# Minibinder mutations against a HicA family toxin

The target is a bacterial HicA family toxin from a type II toxin-antitoxin system.

Target sequence: MPPLPIISGKEAIKIFLKAGFEIKRQKGSHVHLVKGKYHITIPLHDQIKRGTLRSAIRQAGMTVEDFLSHME

Starting minibinder: SRELERLMFRIERLVRRIIEEKDVEALKELVRIAKKNPELLEQAILHLQTAVYILEQAVKRGEGVRENARMVRLAEEAIKELEEEERRQ

Co-folded model of the target and the binder:
Amino acid sequence: MPPLPIISGKEAIKIFLKAGFEIKRQKGSHVHLVKGKYHITIPLHDQIKRGTLRSAIRQAGMTVEDFLSHME
Amino acid sequence: SRELERLMFRIERLVRRIIEEKDVEALKELVRIAKKNPELLEQAILHLQTAVYILEQAVKRGEGVRENARMVRLAEEAIKELEEEERRQ
Repeated sequence: MPPLPIISGKEAIKIFLKAGFEIKRQKGSHVHLVKGKYHITIPLHDQIKRGTLRSAIRQAGMTVEDFLSHME
Repeated sequence: SRELERLMFRIERLVRRIIEEKDVEALKELVRIAKKNPELLEQAILHLQTAVYILEQAVKRGEGVRENARMVRLAEEAIKELEEEERRQ
């Protein structure tokens, strides 16, 4: 399985939006997204730590493969 | 590393306890782990922000108001503590 790319918070949000998440609230530099019962918070950093992104993907109910499929 | 990955999963399980059971001891343990492992500070803060959102929505719906509002306050205090720790890094 390929490693997760190094991406910004804005790029991660775009991918989660394509996966069917909706932005529900922005509090400072943190954006909360929801899809059904799944809740995640994404930081608007220029670079998200890979561990942080991996954890967000799990909380989204997704696999890394599912996440990557929405990048293009 | 394997140990860091195990701690990531543990934080995720602790967050579920915080949200579902309003488990104050799980919150304390999450803070302890994050302060000892700076690589985990970013995601710990984000998980707590998620917990705050979920619990605040429950309060707005009139669900477990006293218990959920208490956990919101404790989680917000924990977020401040971890953000201070992050700045020290």

All structures and binding effects described here are computed rather than measured.

## Trial 1: F9L

Phe9, in the binder's first helix, rests against the target's Arg58. Changing it to leucine is predicted to be neutral, so the starting sequence remains the working design. Leucine reaches the same arginine, which suggests that this contact does not need an aromatic ring.

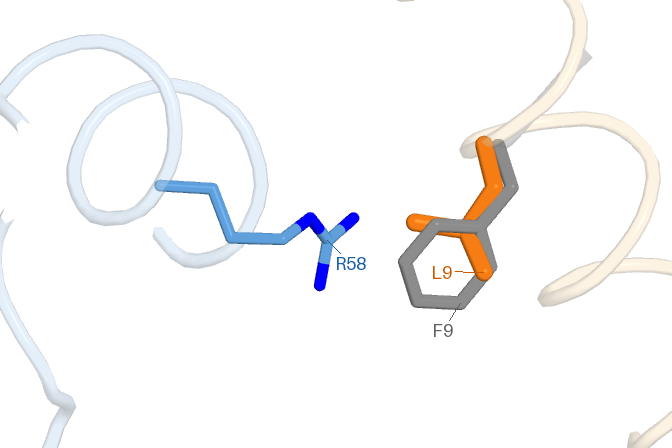
F9L beside target Arg58, with the old side chain in gray, the new one in orange and the target residue in blue. Throughout, dashed lines are the polar contacts of just the one model drawn; the text follows the consensus of the predictions, so the two can differ.

## Trial 2: P38H + E83R

Binder Pro38, in helix 3, grazes target Lys49, while binder Glu83, in helix 4, grazes target His30. The calculation strongly disfavors the pair, and it is dropped. His38 finds no steady partner, Arg83 stays marginal, and the binder's Met8 and Glu42 lose contacts. Altered helix geometry or added positive charge could be responsible, but the two mutations cannot be separated.

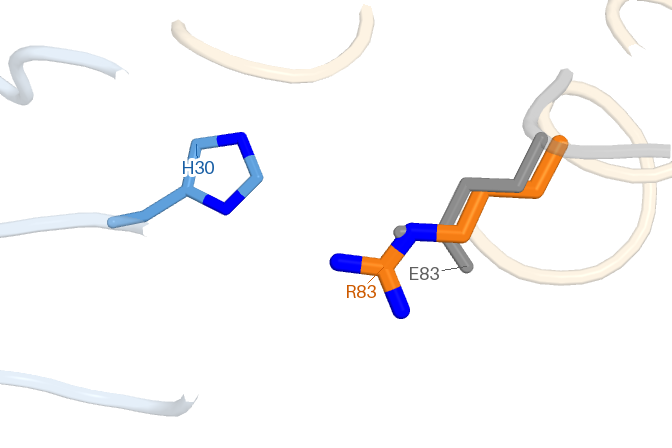
E83R with target His30.

## Trial 3: E39R + I54F

Both mutations fall in binder helix 3, where Glu39 brushes target Lys49 and Ile54 leans on target His39. Together they are computed to be highly unfavorable and are discarded. No reliable bound arrangement emerges, so charge repulsion near the lysine and crowding at the histidine are only possibilities.

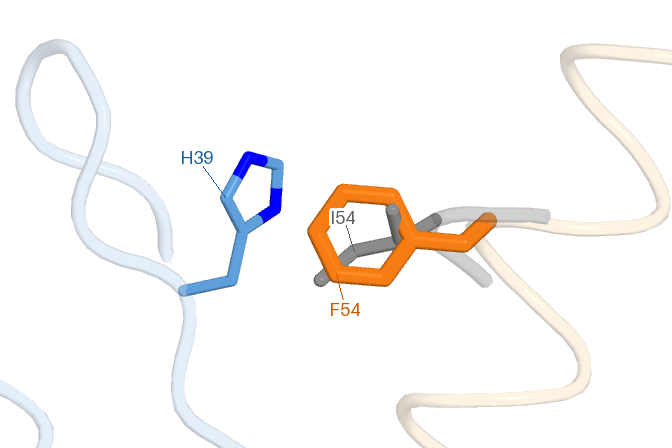
I54F with target His39.

## Trial 4: E12V

Glu12, in binder helix 1, forms a hydrogen bond to target Ser55 and a salt bridge with target Arg58. Valine here is predicted to be strongly deleterious and is not kept. It only skims target Gln59, and although binder Gln43 picks up Ser55, the salt bridge is gone. Losing that charge pair probably accounts for much of the cost.

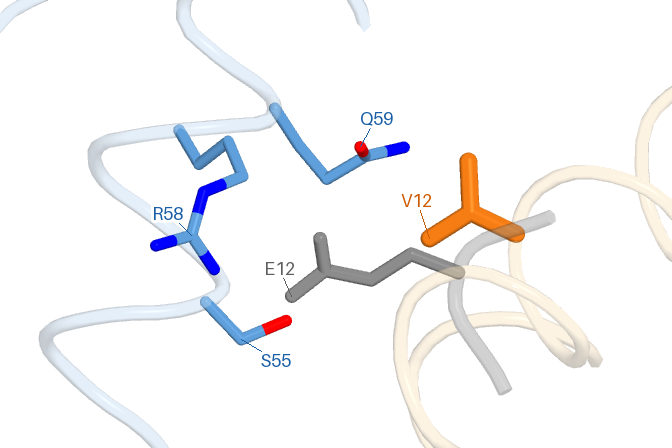
E12V with target Ser55, Arg58 and Gln59.

## Trial 5: E42P

Binder Glu42, in helix 3, nestles against the target's His45, Lys49 and Thr52, hydrogen bonding to the histidine, the threonine and the lysine's backbone. Proline is heavily disfavored by the calculation, leaving the working design unchanged. It holds no steady contact with the target. The likely cause is the missing polar network, perhaps compounded by proline's tendency to distort helices.

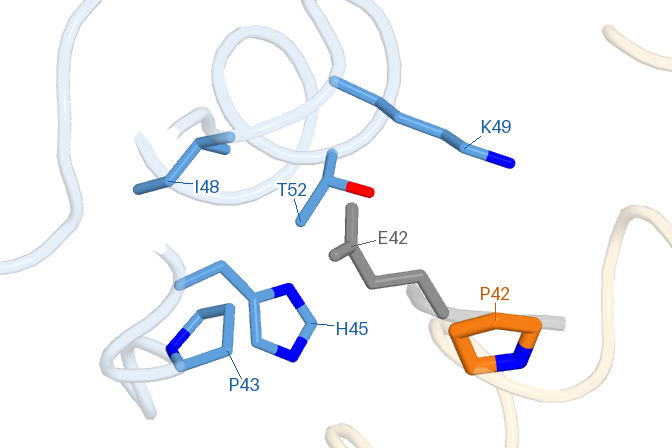
E42P among target Pro43, His45, Ile48, Lys49 and Thr52.

## Trial 6: E12Q

This mutation preserves the size of binder Glu12, the partner of target Ser55 and Arg58, while removing its charge. It is computed to be very unfavorable and is set aside. Glutamine makes only glancing contact with those residues and target Gln59. Since even this close analogue cannot substitute, the negative charge appears to be what matters.

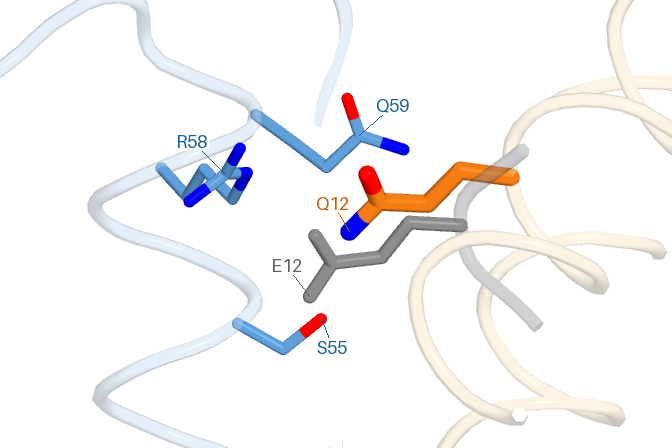
E12Q beside target Ser55, Arg58 and Gln59.

## Trial 7: I54A

Binder Ile54, which lies against target His39, is shortened to alanine. The predicted effect is strongly deleterious, so isoleucine stays. Alanine has no steady hold on the target, and binder Glu42 also lets go of target Lys49. Isoleucine's nonpolar bulk may help seat this end of helix 3.

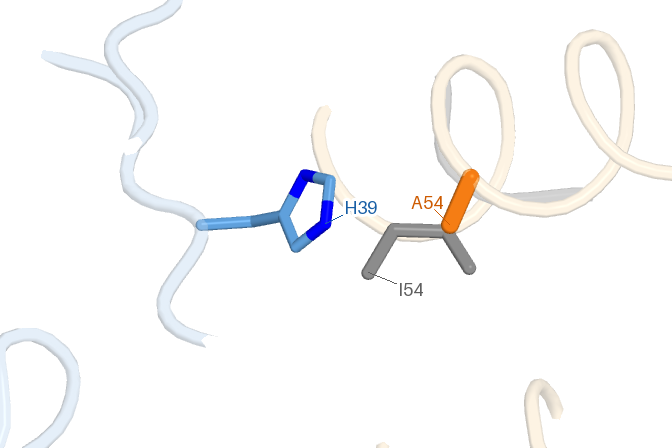
I54A next to target His39.

## Trial 8: H47D

His47, midway along binder helix 3, hydrogen bonds to target Ser55 and touches target Gln59. Aspartate is predicted to be beneficial, and H47D enters the working design. Asp47 hydrogen bonds to Gln59, while binder Gln43 shifts from target Thr52 to bond with Ser55. This pairing of polar groups, perhaps helped by negative charge near a basic surface, seems to outweigh a lost bond from binder Thr50 to the backbone of target Thr41.

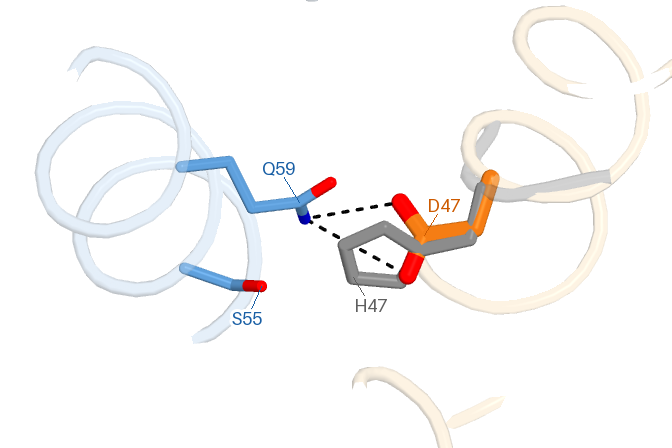
H47D with target Ser55 and Gln59.

## Trial 9: E39L + Y53I

Binder Glu39 lies just within reach of target Lys49, whereas binder Tyr53, in helix 3, spreads across the target's strand residues Lys24, Arg25, His32 and His39. The calculation disfavors this combination by a wide margin, and neither mutation is retained. Leu39 remains peripheral, Ile53 covers only Arg25 and His32, and binder Glu42 loses part of its network. Reduced coverage of the strands is a plausible cause, though Y53I is not tested alone.

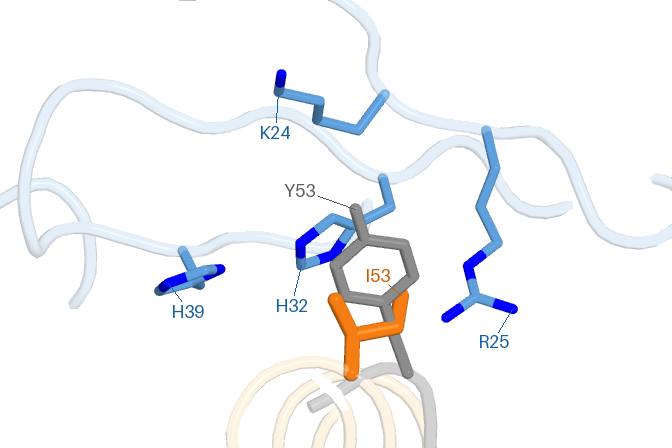
Y53I against target Lys24, Arg25, His32 and His39.

## Trial 10: E12S

Serine replaces binder Glu12, which in the working design bonds to target Ser55 and Arg58 and also contacts target Gln59. The result is computed to be highly unfavorable, and glutamate stays. Serine scarcely reaches Arg58, and binder Gln43 loses its bond to Ser55. Valine, glutamine and serine differ in size and polarity but all lack a carboxylate, the simplest explanation for their shared outcome.

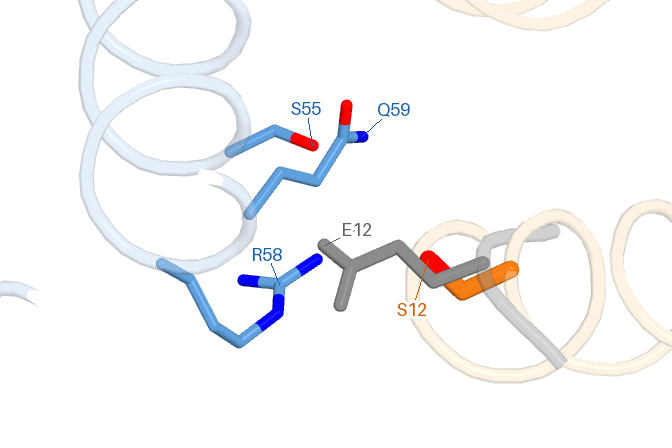
E12S near target Ser55, Arg58 and Gln59.

## Trial 11: L46H + Y53F

In binder helix 3, Leu46 sits against target His30, Thr41 and Pro43, and Tyr53 covers the strand patch around target His32. The double mutation is predicted to be strongly deleterious and is dropped. His46 keeps Thr41 but trades its other partners for target Thr52. Phe53 retains the tyrosine's partners and adds target Val34, while binder Glu12 loses its bond to target Ser55. The contacts hint that histidine fits poorly at position 46, but a role for the tyrosine hydroxyl cannot be excluded.

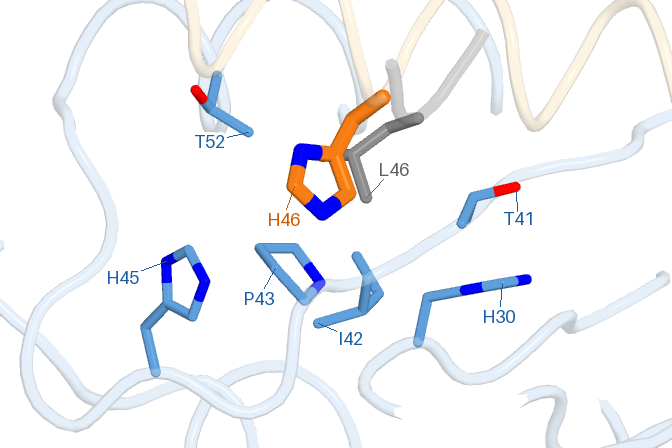
L46H among target His30, Thr41, Ile42, Pro43, His45 and Thr52.

## Trial 12: F9L + E42K

Binder Phe9 contacts target Arg58, and binder Glu42 bonds to target His45, Thr52 and the Lys49 backbone. Mutating both is sharply disfavored by the calculation, so the working design stands. The variant cannot be placed on the target with confidence. Because F9L alone is neutral in the starting design, suspicion falls on the charge reversal.

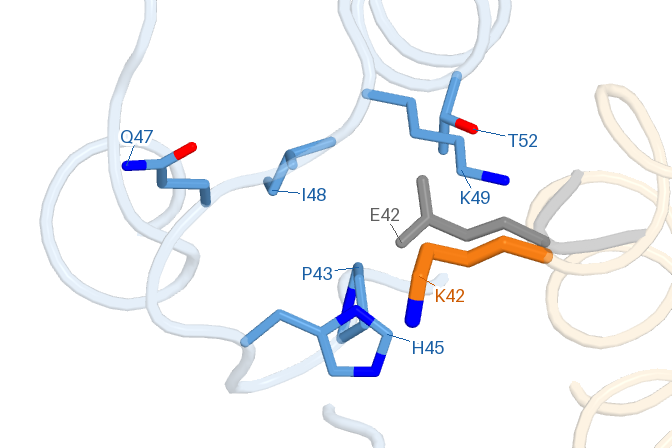
E42K from the double mutant, overlaid on the earlier design's pose near target His45, Lys49 and Thr52.

## Trial 13: E42K

Here lysine alone replaces binder Glu42 at its site beside target His45, Lys49 and Thr52. It is computed to be very unfavorable and is rejected. Again no dependable binding mode appears, showing that E42K is sufficient for the predicted loss. Lysine cannot accept hydrogen bonds as glutamate does, a shortcoming shared with the proline side chain, and it may also be repelled by Lys49.

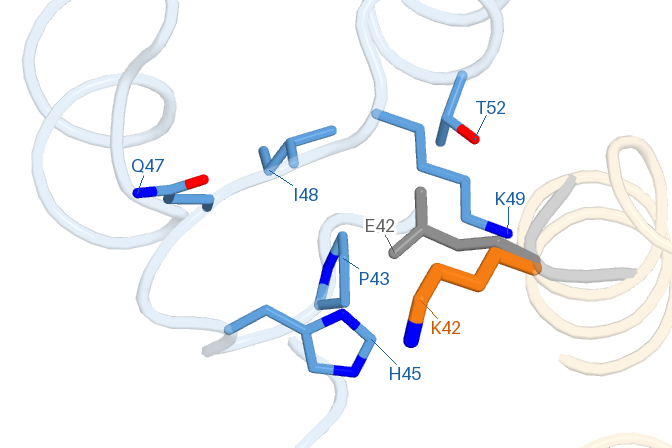
E42K alone, overlaid on the earlier design's pose near target His45, Lys49 and Thr52.

## Trial 14: E76W

Glu76, in binder helix 4, forms a salt bridge with target Lys27. The calculation neither favors nor disfavors tryptophan, and it is not adopted. The ring lies against the lysine, possibly making up for the lost charge pair. Binder Glu42 also loses bonds to target Lys49 and Thr52, a warning that such secondary shifts need not bring a net penalty.

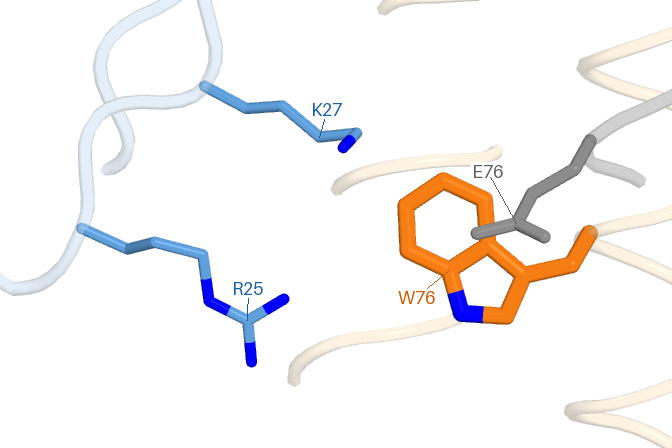
E76W with target Arg25 and Lys27.

## Trial 15: T50Q

Thr50, in binder helix 3, fits against target His32 and His39 and hydrogen bonds to target Thr41. Glutamine is predicted to be highly deleterious, so threonine remains. The longer side chain still meets both histidines, but bonds to the target's His39 backbone and Gln59 instead of Thr41. New hydrogen bonds apparently cannot replace the close fit of a short hydroxyl-bearing residue.

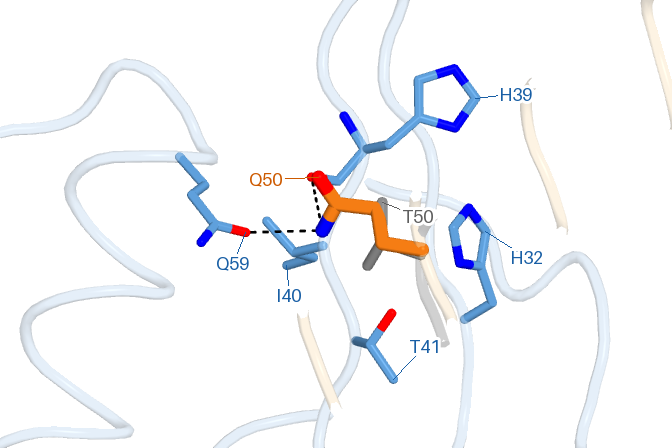
T50Q among target His32, His39, Ile40, Thr41 and Gln59.

## Trial 16: M8E

Met8, in binder helix 1, rests on Gly51 of the target's helix. Glutamate is favored by the calculation, and M8E joins H47D in the working design. Glu8 preserves the glycine contact and adds salt bridges to target Arg54 and Arg58. Complementing these arginines probably explains the gain, which comes despite a lost hydrogen bond between binder Gln49 and target His30.

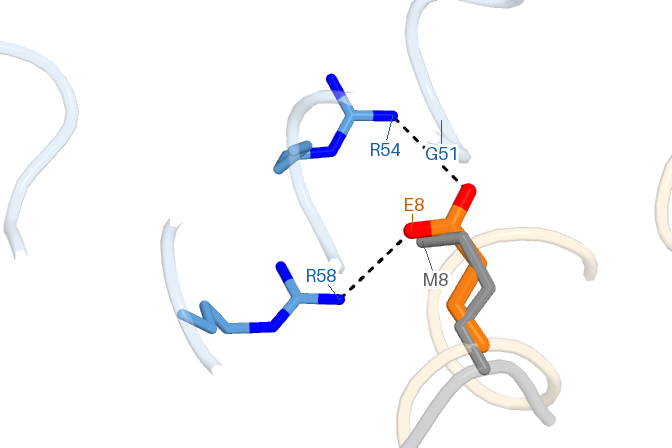
M8E with target Gly51, Arg54 and Arg58.

## Trial 17: Q49H

Gln49, in binder helix 3, now has only faint contact with target Lys27, His30 and Thr41. Histidine is predicted to be neutral and is not carried forward. Its ring settles against His30 and Thr41, and the contacts do not explain why this closer fit brings no benefit.

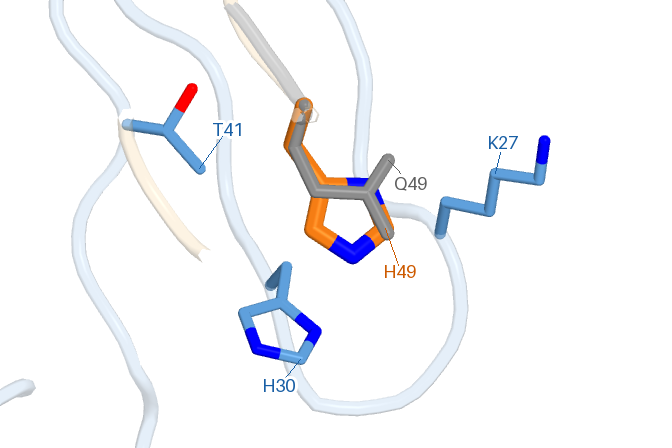
Q49H near target Lys27, His30 and Thr41.

## Trial 18: L46A + Q49H

This trial combines histidine at the lightly engaged binder Gln49 with alanine at binder Leu46, which contacts target His30, Thr41 and Pro43. The pair is computed to be favorable, and both enter the working design. Ala46 touches only Thr41, while His49 lies against His30 and Thr41. Binder Glu42 gains contact with target Pro43 and Ile48, and the backbone of binder Gln43 bonds to target Thr52.

A smaller residue at position 46 may let the helix settle closer. Since Q49H alone is neutral, the gain depends on L46A, but whether alanine needs the histidine is untested.

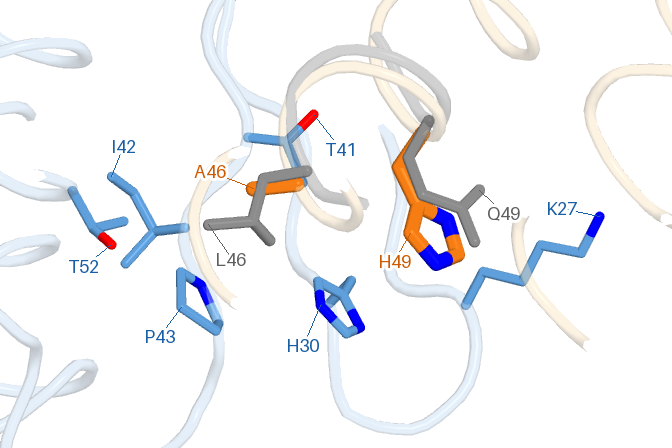
L46A + Q49H with target Lys27, His30, Thr41, Ile42, Pro43 and Thr52.

## Trial 19: E5K

Glu5, in binder helix 1, sits at the fringe of target Arg54 and Arg58. Reversing its charge is predicted to be neutral, and the working design keeps glutamate. Lys5 lies against Arg54 despite their like charges. Packing may offset the repulsion, or solvent may screen it at this edge of the interface.

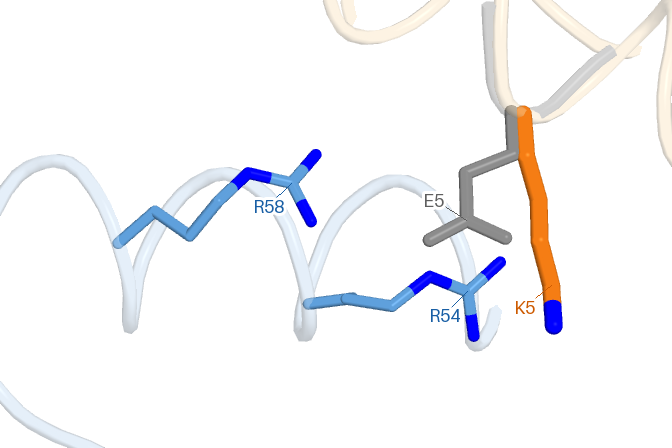
E5K beside target Arg54 and Arg58.

## The resulting design: M8E + L46A + H47D + Q49H

The best design overall comes from trial 18, and the calculation strongly favors it over the start and models its interface with confidence.

Final sequence: SRELERLEFRIERLVRRIIEEKDVEALKELVRIAKKNPELLEQAIADLHTAVYILEQAVKRGEGVRENARMVRLAEEAIKELEEEERRQ

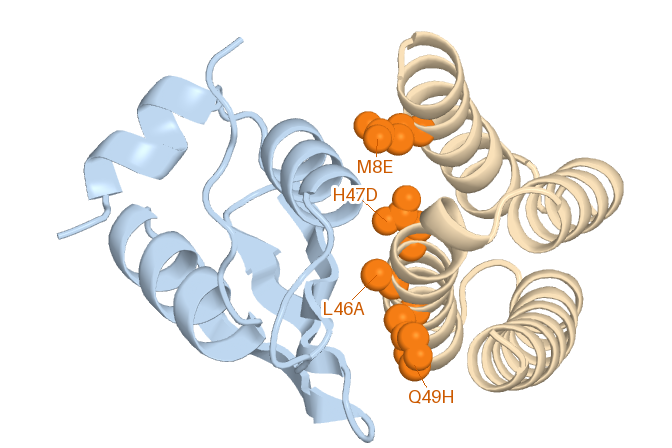
The whole final complex, with the target in pale blue, the binder in pale orange and the side chains that differ from the start as orange spheres.

## What the predictions favor against this target

The predictions favor acidic side chains on binder helix 1, facing the target's Arg54 and Arg58. Glutamate is preferred at binder positions 8 and 12, and every uncharged replacement tried at 12 is strongly disfavored.

Binder helix 3 carries most of the modelled interface. It does best with Glu42 bonded to target His45, Thr52 and the Lys49 backbone, and with Asp47 paired to target Gln59, leaving target Ser55 accessible to binder Gln43. Over the target's strands, the favored binder residues are a small Ala46 together with His49, a short hydrogen-bonding Thr50 and a bulky aliphatic Ile54. The binder's broad Tyr53 ring is worth keeping, although it is changed only in double mutants.

The changes to avoid, by these predictions, are loss of the charge at binder position 12, proline or lysine at 42, glutamine at 50 and alanine at 54. Binder positions 5, 9 and 76 each tolerate the one substitution tried, which suggests that matching the target's charge matters most where a side chain is closely held in the interface.